The binder covered a patch of helix, strand and loop on a bacterial HicA family toxin, part of a type II toxin-antitoxin system. All structures and changes in binding were computed, and none was measured in the lab.

Target sequence: MAVREKRQIEGALERKGFTCRVTDHKYYYYYSLAGKKTLVKTKVSLGGKPKTIGGDLLSFMARQCKLTTPEFLELVDCTMDQKIYERVLFDRGLSLE

Starting binder: QNLLRVIAKDKKSSKGDYITVLKDLDRLANNFADKNGEIYEQDAKDYVSFFIDEYSADGKVPVLGDKKLSKKEFAKLLLKYLEEVKKNQ

Here is the predicted structure of the unmutated complex.
Amino acid sequence: MAVREKRQIEGALERKGFTCRVTDHKYYYYYSLAGKKTLVKTKVSLGGKPKTIGGDLLSFMARQCKLTTPEFLELVDCTMDQKIYERVLFDRGLSLE
Amino acid sequence: QNLLRVIAKDKKSSKGDYITVLKDLDRLANNFADKNGEIYEQDAKDYVSFFIDEYSADGKVPVLGDKKLSKKEFAKLLLKYLEEVKKNQ
Repeated sequence: MAVREKRQIEGALERKGFTCRVTDHKYYYYYSLAGKKTLVKTKVSLGGKPKTIGGDLLSFMARQCKLTTPEFLELVDCTMDQKIYERVLFDRGLSLE
Repeated sequence: QNLLRVIAKDKKSSKGDYITVLKDLDRLANNFADKNGEIYEQDAKDYVSFFIDEYSADGKVPVLGDKKLSKKEFAKLLLKYLEEVKKNQ
């Protein structure tokens, strides 16, 4: 069962083209390399506890990012960059406009 | 009798939907319990919130017996189930 720190996930999302908006959660919206807001979004809870995300919560975030859990971990661990991520989205038929 | 027994008594016409709901609730309970049976309240809220998001995105509507559940009704059932699991720790 994979576990990652919230701060690691948040930082990776920001580096991979997601923009954060804070309301009841930190919402991360993917903007394409062309600068268009996409339909891809995920969220991270506010607060410092727990400091980690694992198990089914990681799987939920991965699905929201249109990835498998292993692919999402590649994004978080920075072995998948934004160019590769966008190609994955394009190949899966997502509108990047 | 708890909510899971009520769901399990229902007719076969939506049996696949019942099995999916029961498996999801069992999986949530197992995933929230740690070695010592402790569950963070925030994690429980997030699981419910993510389940609601998936209903919205997939267009799925869970069925309890012959009745479709609204998003709010499903969230209430999940929270009630998670409270029962925590109480039995």

The target's Leu57, Phe60 and Met61 formed a hydrophobic helical face, bordered by Lys43, Asp56, Arg63 and Gln64, with a loop from Ser45 to Pro50 alongside. The binder met this surface mainly with its second helix. Each mutant was compared with the parent sequence, the best design up to that point.

## Mutant 1

With N31D and Q42E, the binder was predicted to bind worse. Asn31, in its first helix, had grazed the target's Met1 and Asp56, while Gln42, in its second, had rested on Ser45. An acid near Asp56 could be repelled, but no reliable pose emerged to support that explanation.

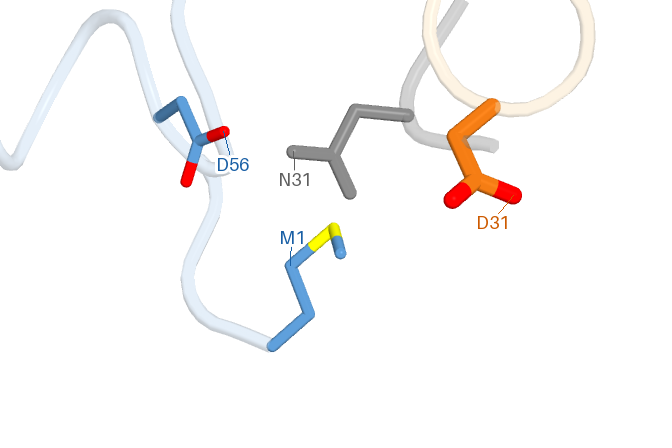
N31D near target Met1 and Asp56, overlaid on the earlier pose, with the old side chain gray, the new one orange and target residues blue. The close-ups each come from a single predicted structure, whose polar contacts are dashed; a bond that most other predictions lack is treated as absent in the text.

## Mutant 2

D53G and E54R left predicted binding essentially unchanged. In the second helix, Asp53 had bonded to the target's Lys43 and Gln64, and Glu54 had lain against Phe60 and paired with Arg63. Gly53 made no lasting contact, and Arg54 only brushed Asp56 and Ser59. The binder sat differently, perhaps offsetting the lost salt bridges. The parent sequence was kept.

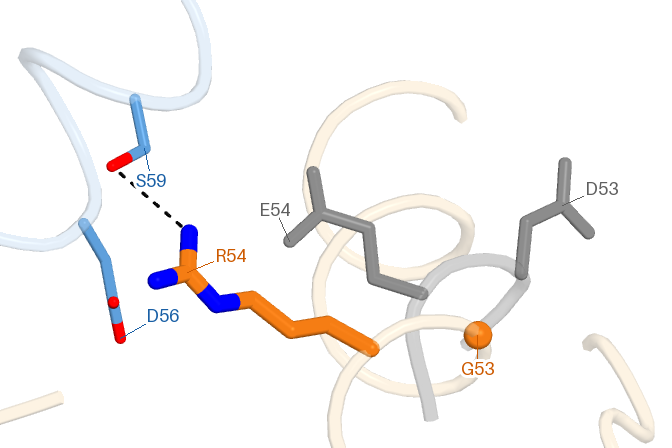
E54R and D53G with target Asp56 and Ser59, the old binder overlaid on the new pose.

## Mutant 3

The mutant carrying Q42E, D43S and L77I outperformed the parent sequence in silico. Where Gln42 had rested on the target's Ser45, Glu42 lay against Gly47 and Lys49 and hydrogen-bonded to the Lys49 backbone. Ser43 touched Pro50 more lightly than Asp43 had, and position 77, in the third helix, stayed off the interface. A carboxylate plausibly suited this loop, though Q42E had also been in mutant 1. All three replacements were carried forward.

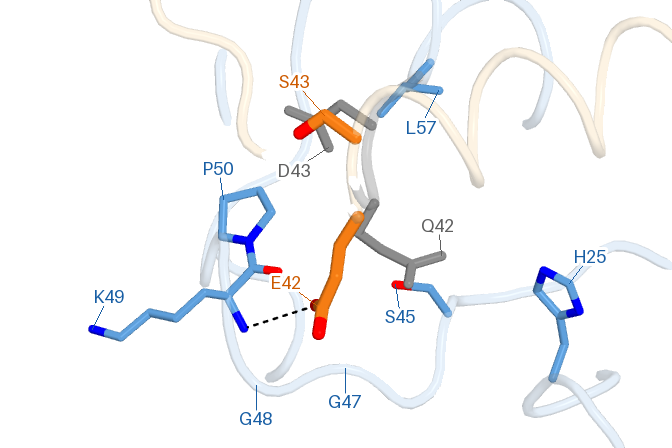
Q42E and D43S beside target residues including Ser45, Gly47, Lys49 and Pro50.

## Mutant 4

S43A, F51Y and E54F were predicted to impair binding severely. Ser43 and Phe51 had only skimmed the target's Pro50 and Phe60, respectively, whereas Glu54 had met both Phe60 and Arg63. Phenylalanine could not replace the salt bridge to Arg63, but without a dependable pose the cause remained open.

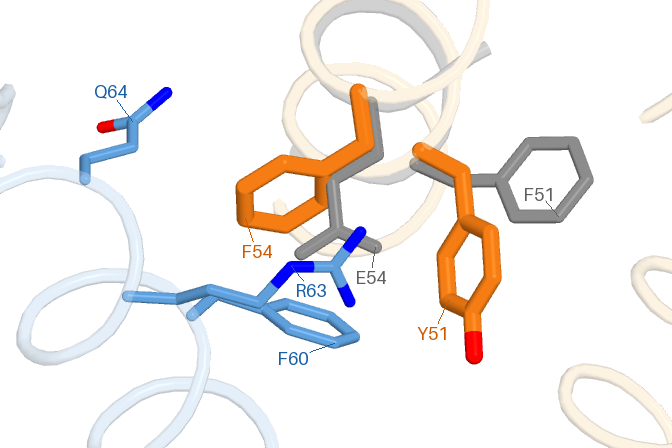
E54F and F51Y near target Phe60, Arg63 and Gln64.

## Mutant 5

For N31L with D46A, the predicted effect was strongly negative. Asn31 had hydrogen-bonded to the target's Asp56, and Asp46, in the second helix, had bonded to Ser45 while touching Leu57. Neither new side chain could form such bonds, which may explain why the complex could not be modelled confidently.

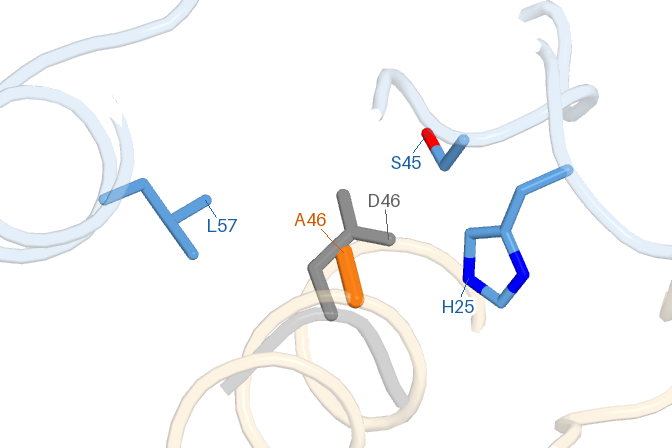
D46A near target His25, Ser45 and Leu57.

## Mutant 6

N31M and Y47L sharply reduced predicted binding, leaving no credible pose. Tyr47, in the second helix, had spread across the target's Asp56, Leu57 and Phe60, a surface that the smaller leucine probably covered less well. Methionine also gave up the hydrogen bond from Asn31 to Asp56.

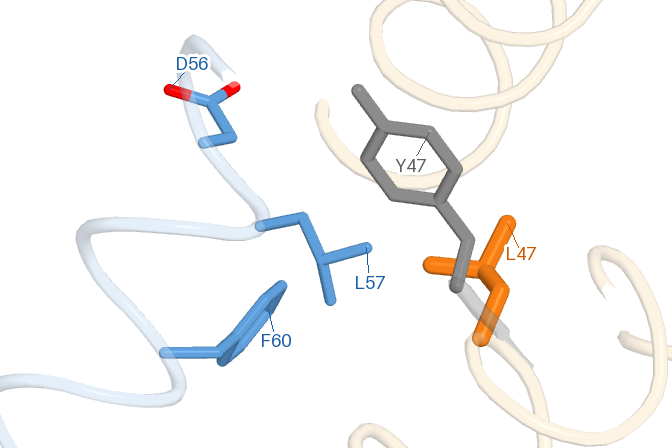
Y47L with target Asp56, Leu57 and Phe60.

## Mutant 7

Combining N31D, Y81K and E83R greatly improved predicted binding. Position 31 traded its hydrogen bond to the target's Asp56 for contact with Met1, while positions 81 and 83, in the third helix, stayed clear of the target. These contacts did not explain the gain, and the contrast with mutant 1 suggested that the surrounding sequence mattered. This became the parent sequence.

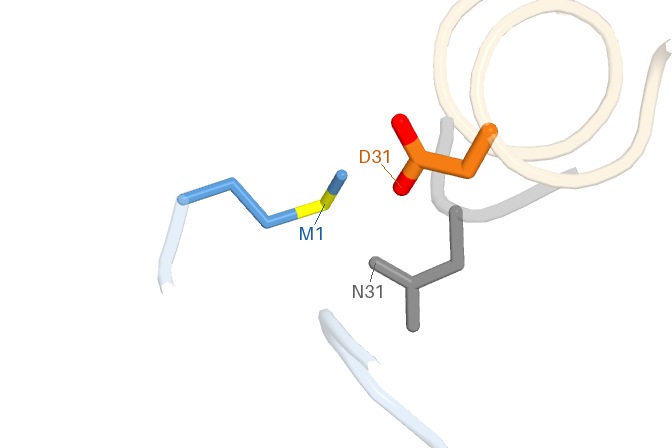
N31D beside target Met1, the old binder overlaid on the new pose.

## Mutant 8

The Y40W and E54I mutant underperformed badly in silico. Tyr40, in a binder loop, had nestled against the target's Lys49 and Pro50, but the bulkier tryptophan found no stable contact. Ile54 still touched Phe60 and Arg63 but could not form a salt bridge. Elsewhere, binder Asp31, Phe32 and Glu42 lost hold of Met1, Leu57 and Lys6, respectively, suggesting a wider loosening.

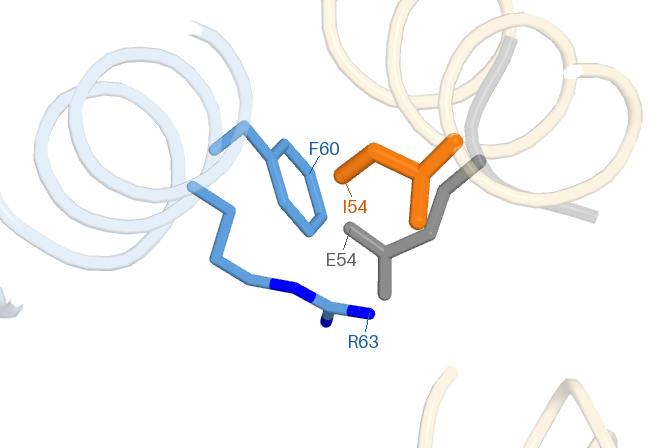
E54I against target Phe60 and Arg63.

## Mutant 9

With D46H and F50Y, the binder was predicted to bind much worse, and its placement was uncertain. Asp46 had hydrogen-bonded to the target's His25 and touched Leu57. Phe50, in the second helix, had sat among Lys43, Phe60, Met61 and Gln64. An added hydroxyl may have fitted poorly in that largely nonpolar space, or histidine may have crowded position 46.

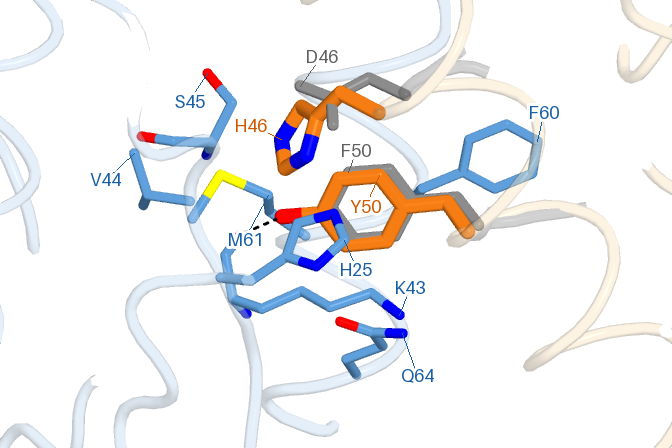
F50Y and D46H amid target residues including His25, Lys43, Phe60, Met61 and Gln64.

## Mutant 10

The predicted effect of P62F and L64D was positive. Both loop positions lacked lasting target contacts before and after, but the binder's Glu42 gained a hydrogen bond to the backbone of target Gly48. Any benefit was presumably indirect. Both replacements were retained.

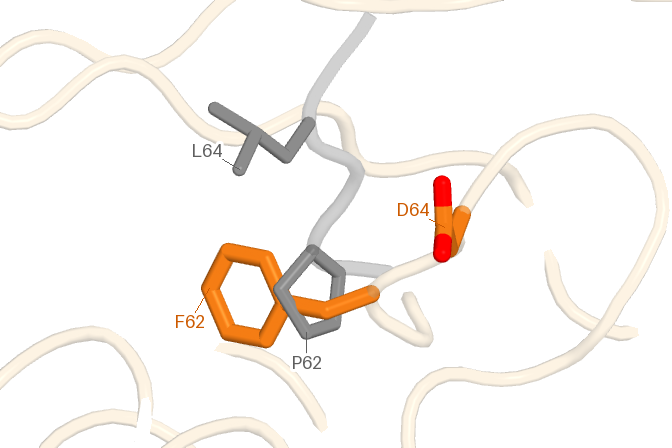
P62F and L64D, with no target residue close enough to draw.

## Mutant 11

L22Y and K23A were predicted to improve binding. Neither position, in the binder's second strand, engaged the target in either form. Binder Asp31 now lay near the like-charged Asp56, Asp46 lost its bond to His25, and Phe50 left Leu57, so the contacts did not account for the gain. The mutant became the parent sequence.

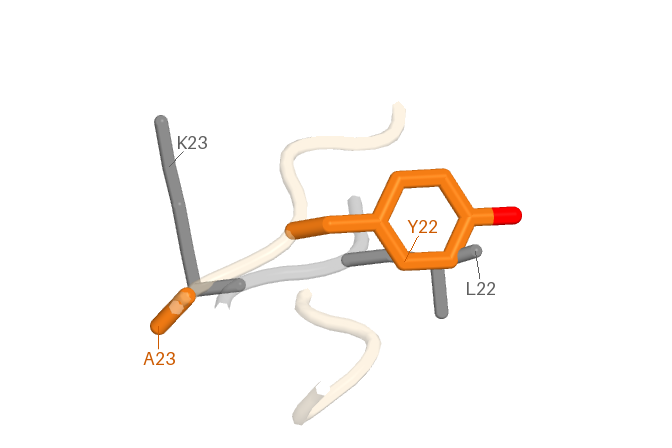
K23A and L22Y, with no target residue near enough to show.

## Mutant 12

Under Y40R, Y47S and Y55N, predicted binding was heavily reduced. Tyr40 had covered the target's Lys49 and Pro50, Tyr47 had spanned Asp56, Leu57 and Phe60, and Tyr55, in the second helix, had just reached Phe60. No trustworthy pose remained, plausibly because so much aromatic surface had gone.

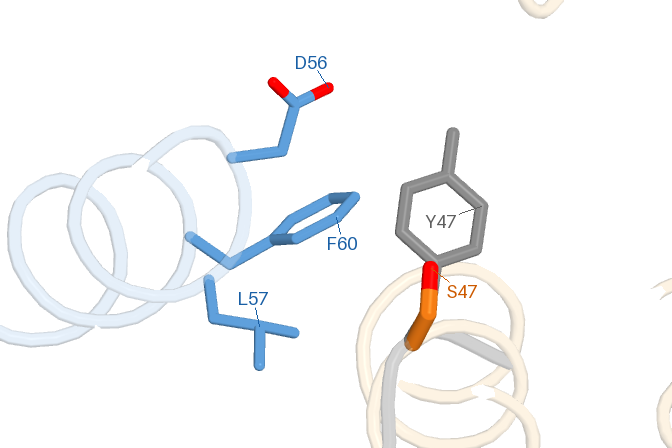
Y47S with target Asp56, Leu57 and Phe60, overlaid on the earlier pose.

## Mutant 13

D31N, E42M and D53S had a large negative predicted effect. Glu42 had paired with the target's Lys6 and hydrogen-bonded to Ser45 and the Lys49 backbone, while Asp53 had held Lys43 and Gln64. Removing these acids probably outweighed any relief of repulsion between binder Asp31 and target Asp56, although no firm pose was available to check.

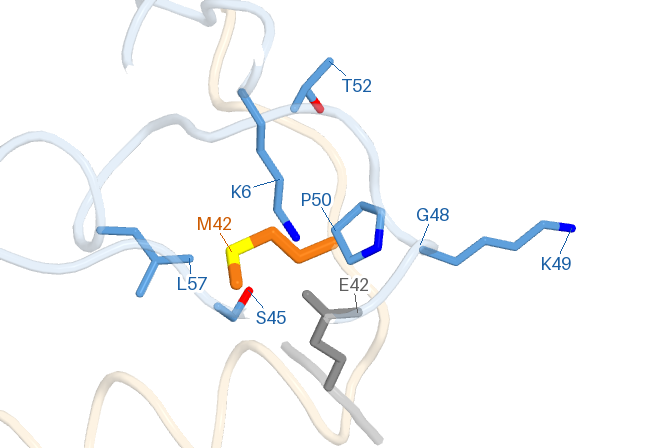
E42M near target residues including Lys6, Ser45 and Lys49, overlaid on the earlier pose.

## Mutant 14

E42W, F50D and D53S yielded a mutant predicted to bind far worse, with no convincing pose. The acids facing the target's Lys6 and Lys43 were gone, and a charge replaced the ring that had packed against Phe60 and Met61. Burying aspartate there would likely be costly, but its effect was not isolated.

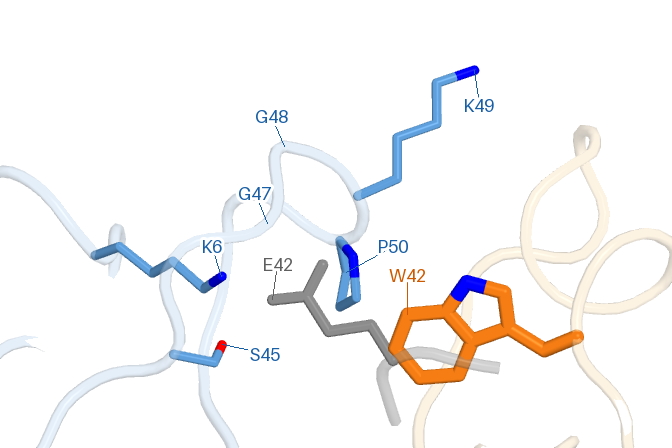
E42W near target Lys6 and the Ser45 to Pro50 loop, overlaid on the earlier pose.

## Mutant 15

E42M with D46Q was predicted to impair binding greatly, and the binding mode was unresolved. Methionine lacked the carboxylate that had tied Glu42 to the target's Lys6 and neighbouring loop. Glutamine, longer and neutral, may also have fitted poorly where Asp46 had touched Leu57.

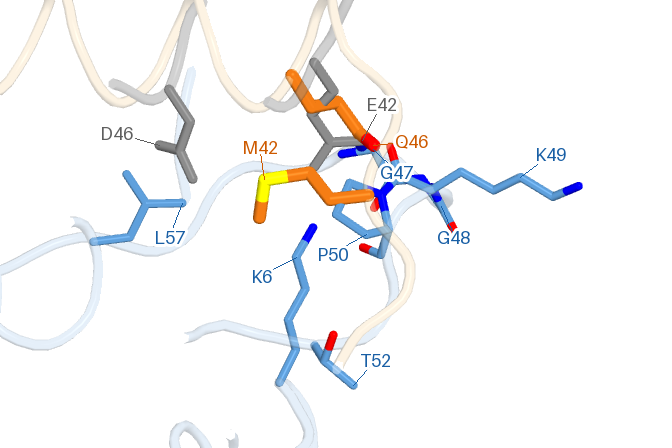
E42M and D46Q near target residues including Lys6, Lys49 and Leu57, overlaid on the earlier pose.

## Mutant 16

The L28F and D53S mutant underperformed by a wide margin in silico. Phe28, in the first helix, touched the target's Asp56 as leucine had. Ser53 hydrogen-bonded to Lys43 but lost the salt bridge and the bond to Gln64. Binder Glu42 also let go of Lys49, and Tyr47 of Leu57, so the larger ring or the weaker anchor may have unsettled the interface.

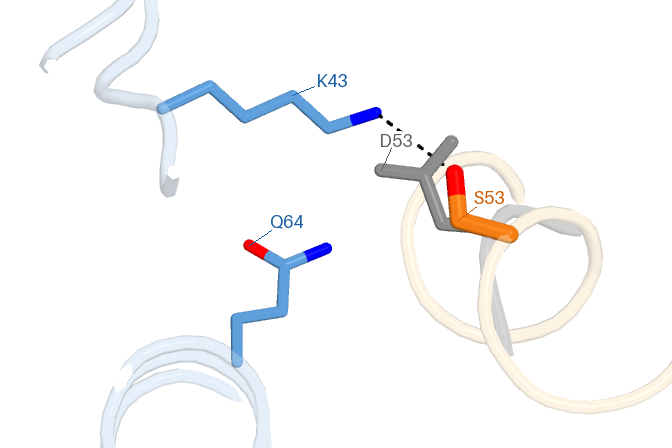
D53S with target Lys43 and Gln64.

## What the predictions favored

Mutant 11 was the best design, predicted to bind far better than the start and modelled with a confident interface. It carried L22Y, K23A, N31D, Q42E, D43S, P62F, L64D, L77I, Y81K and E83R.

Final binder: QNLLRVIAKDKKSSKGDYITVYADLDRLANDFADKNGEIYEESAKDYVSFFIDEYSADGKVFVDGDKKLSKKEFAKILLKKLREVKKNQ

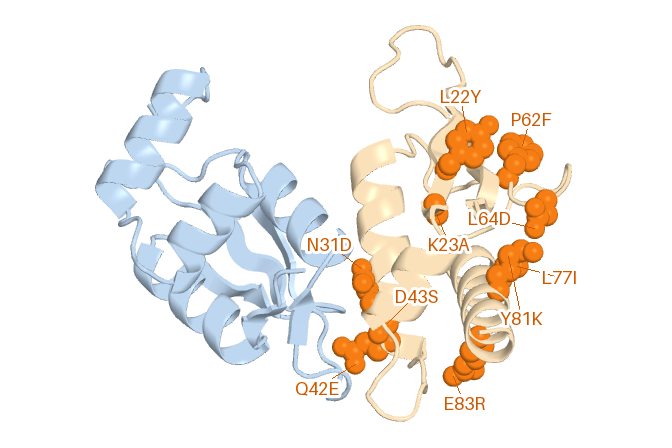
The final complex, with the target pale blue, the binder pale orange and side chains differing from the start as orange spheres.

Because replacements always came in groups, the preferences at single positions remained inferences. The predictions favored aromatic rings at binder Tyr47 and Phe50 over the target's hydrophobic helix, and Tyr40 against Lys49 and Pro50. Around these, they favored Glu42 for Lys6 and the adjacent loop, and a short acid, Asp46, beside Leu57. Asp53 and Glu54 matched Lys43 and Arg63 in this pose, though an early mutant in another pose did about as well without them. Binder Arg27 paired with Asp56, Ser49 bonded to Lys43, and Phe32 packed on Leu57, but none was varied.

The changes to avoid, according to the predictions, were shrinking Tyr47, making Phe50 more polar, swapping Tyr40 for tryptophan or arginine, and removing the acid from position 42 or 46.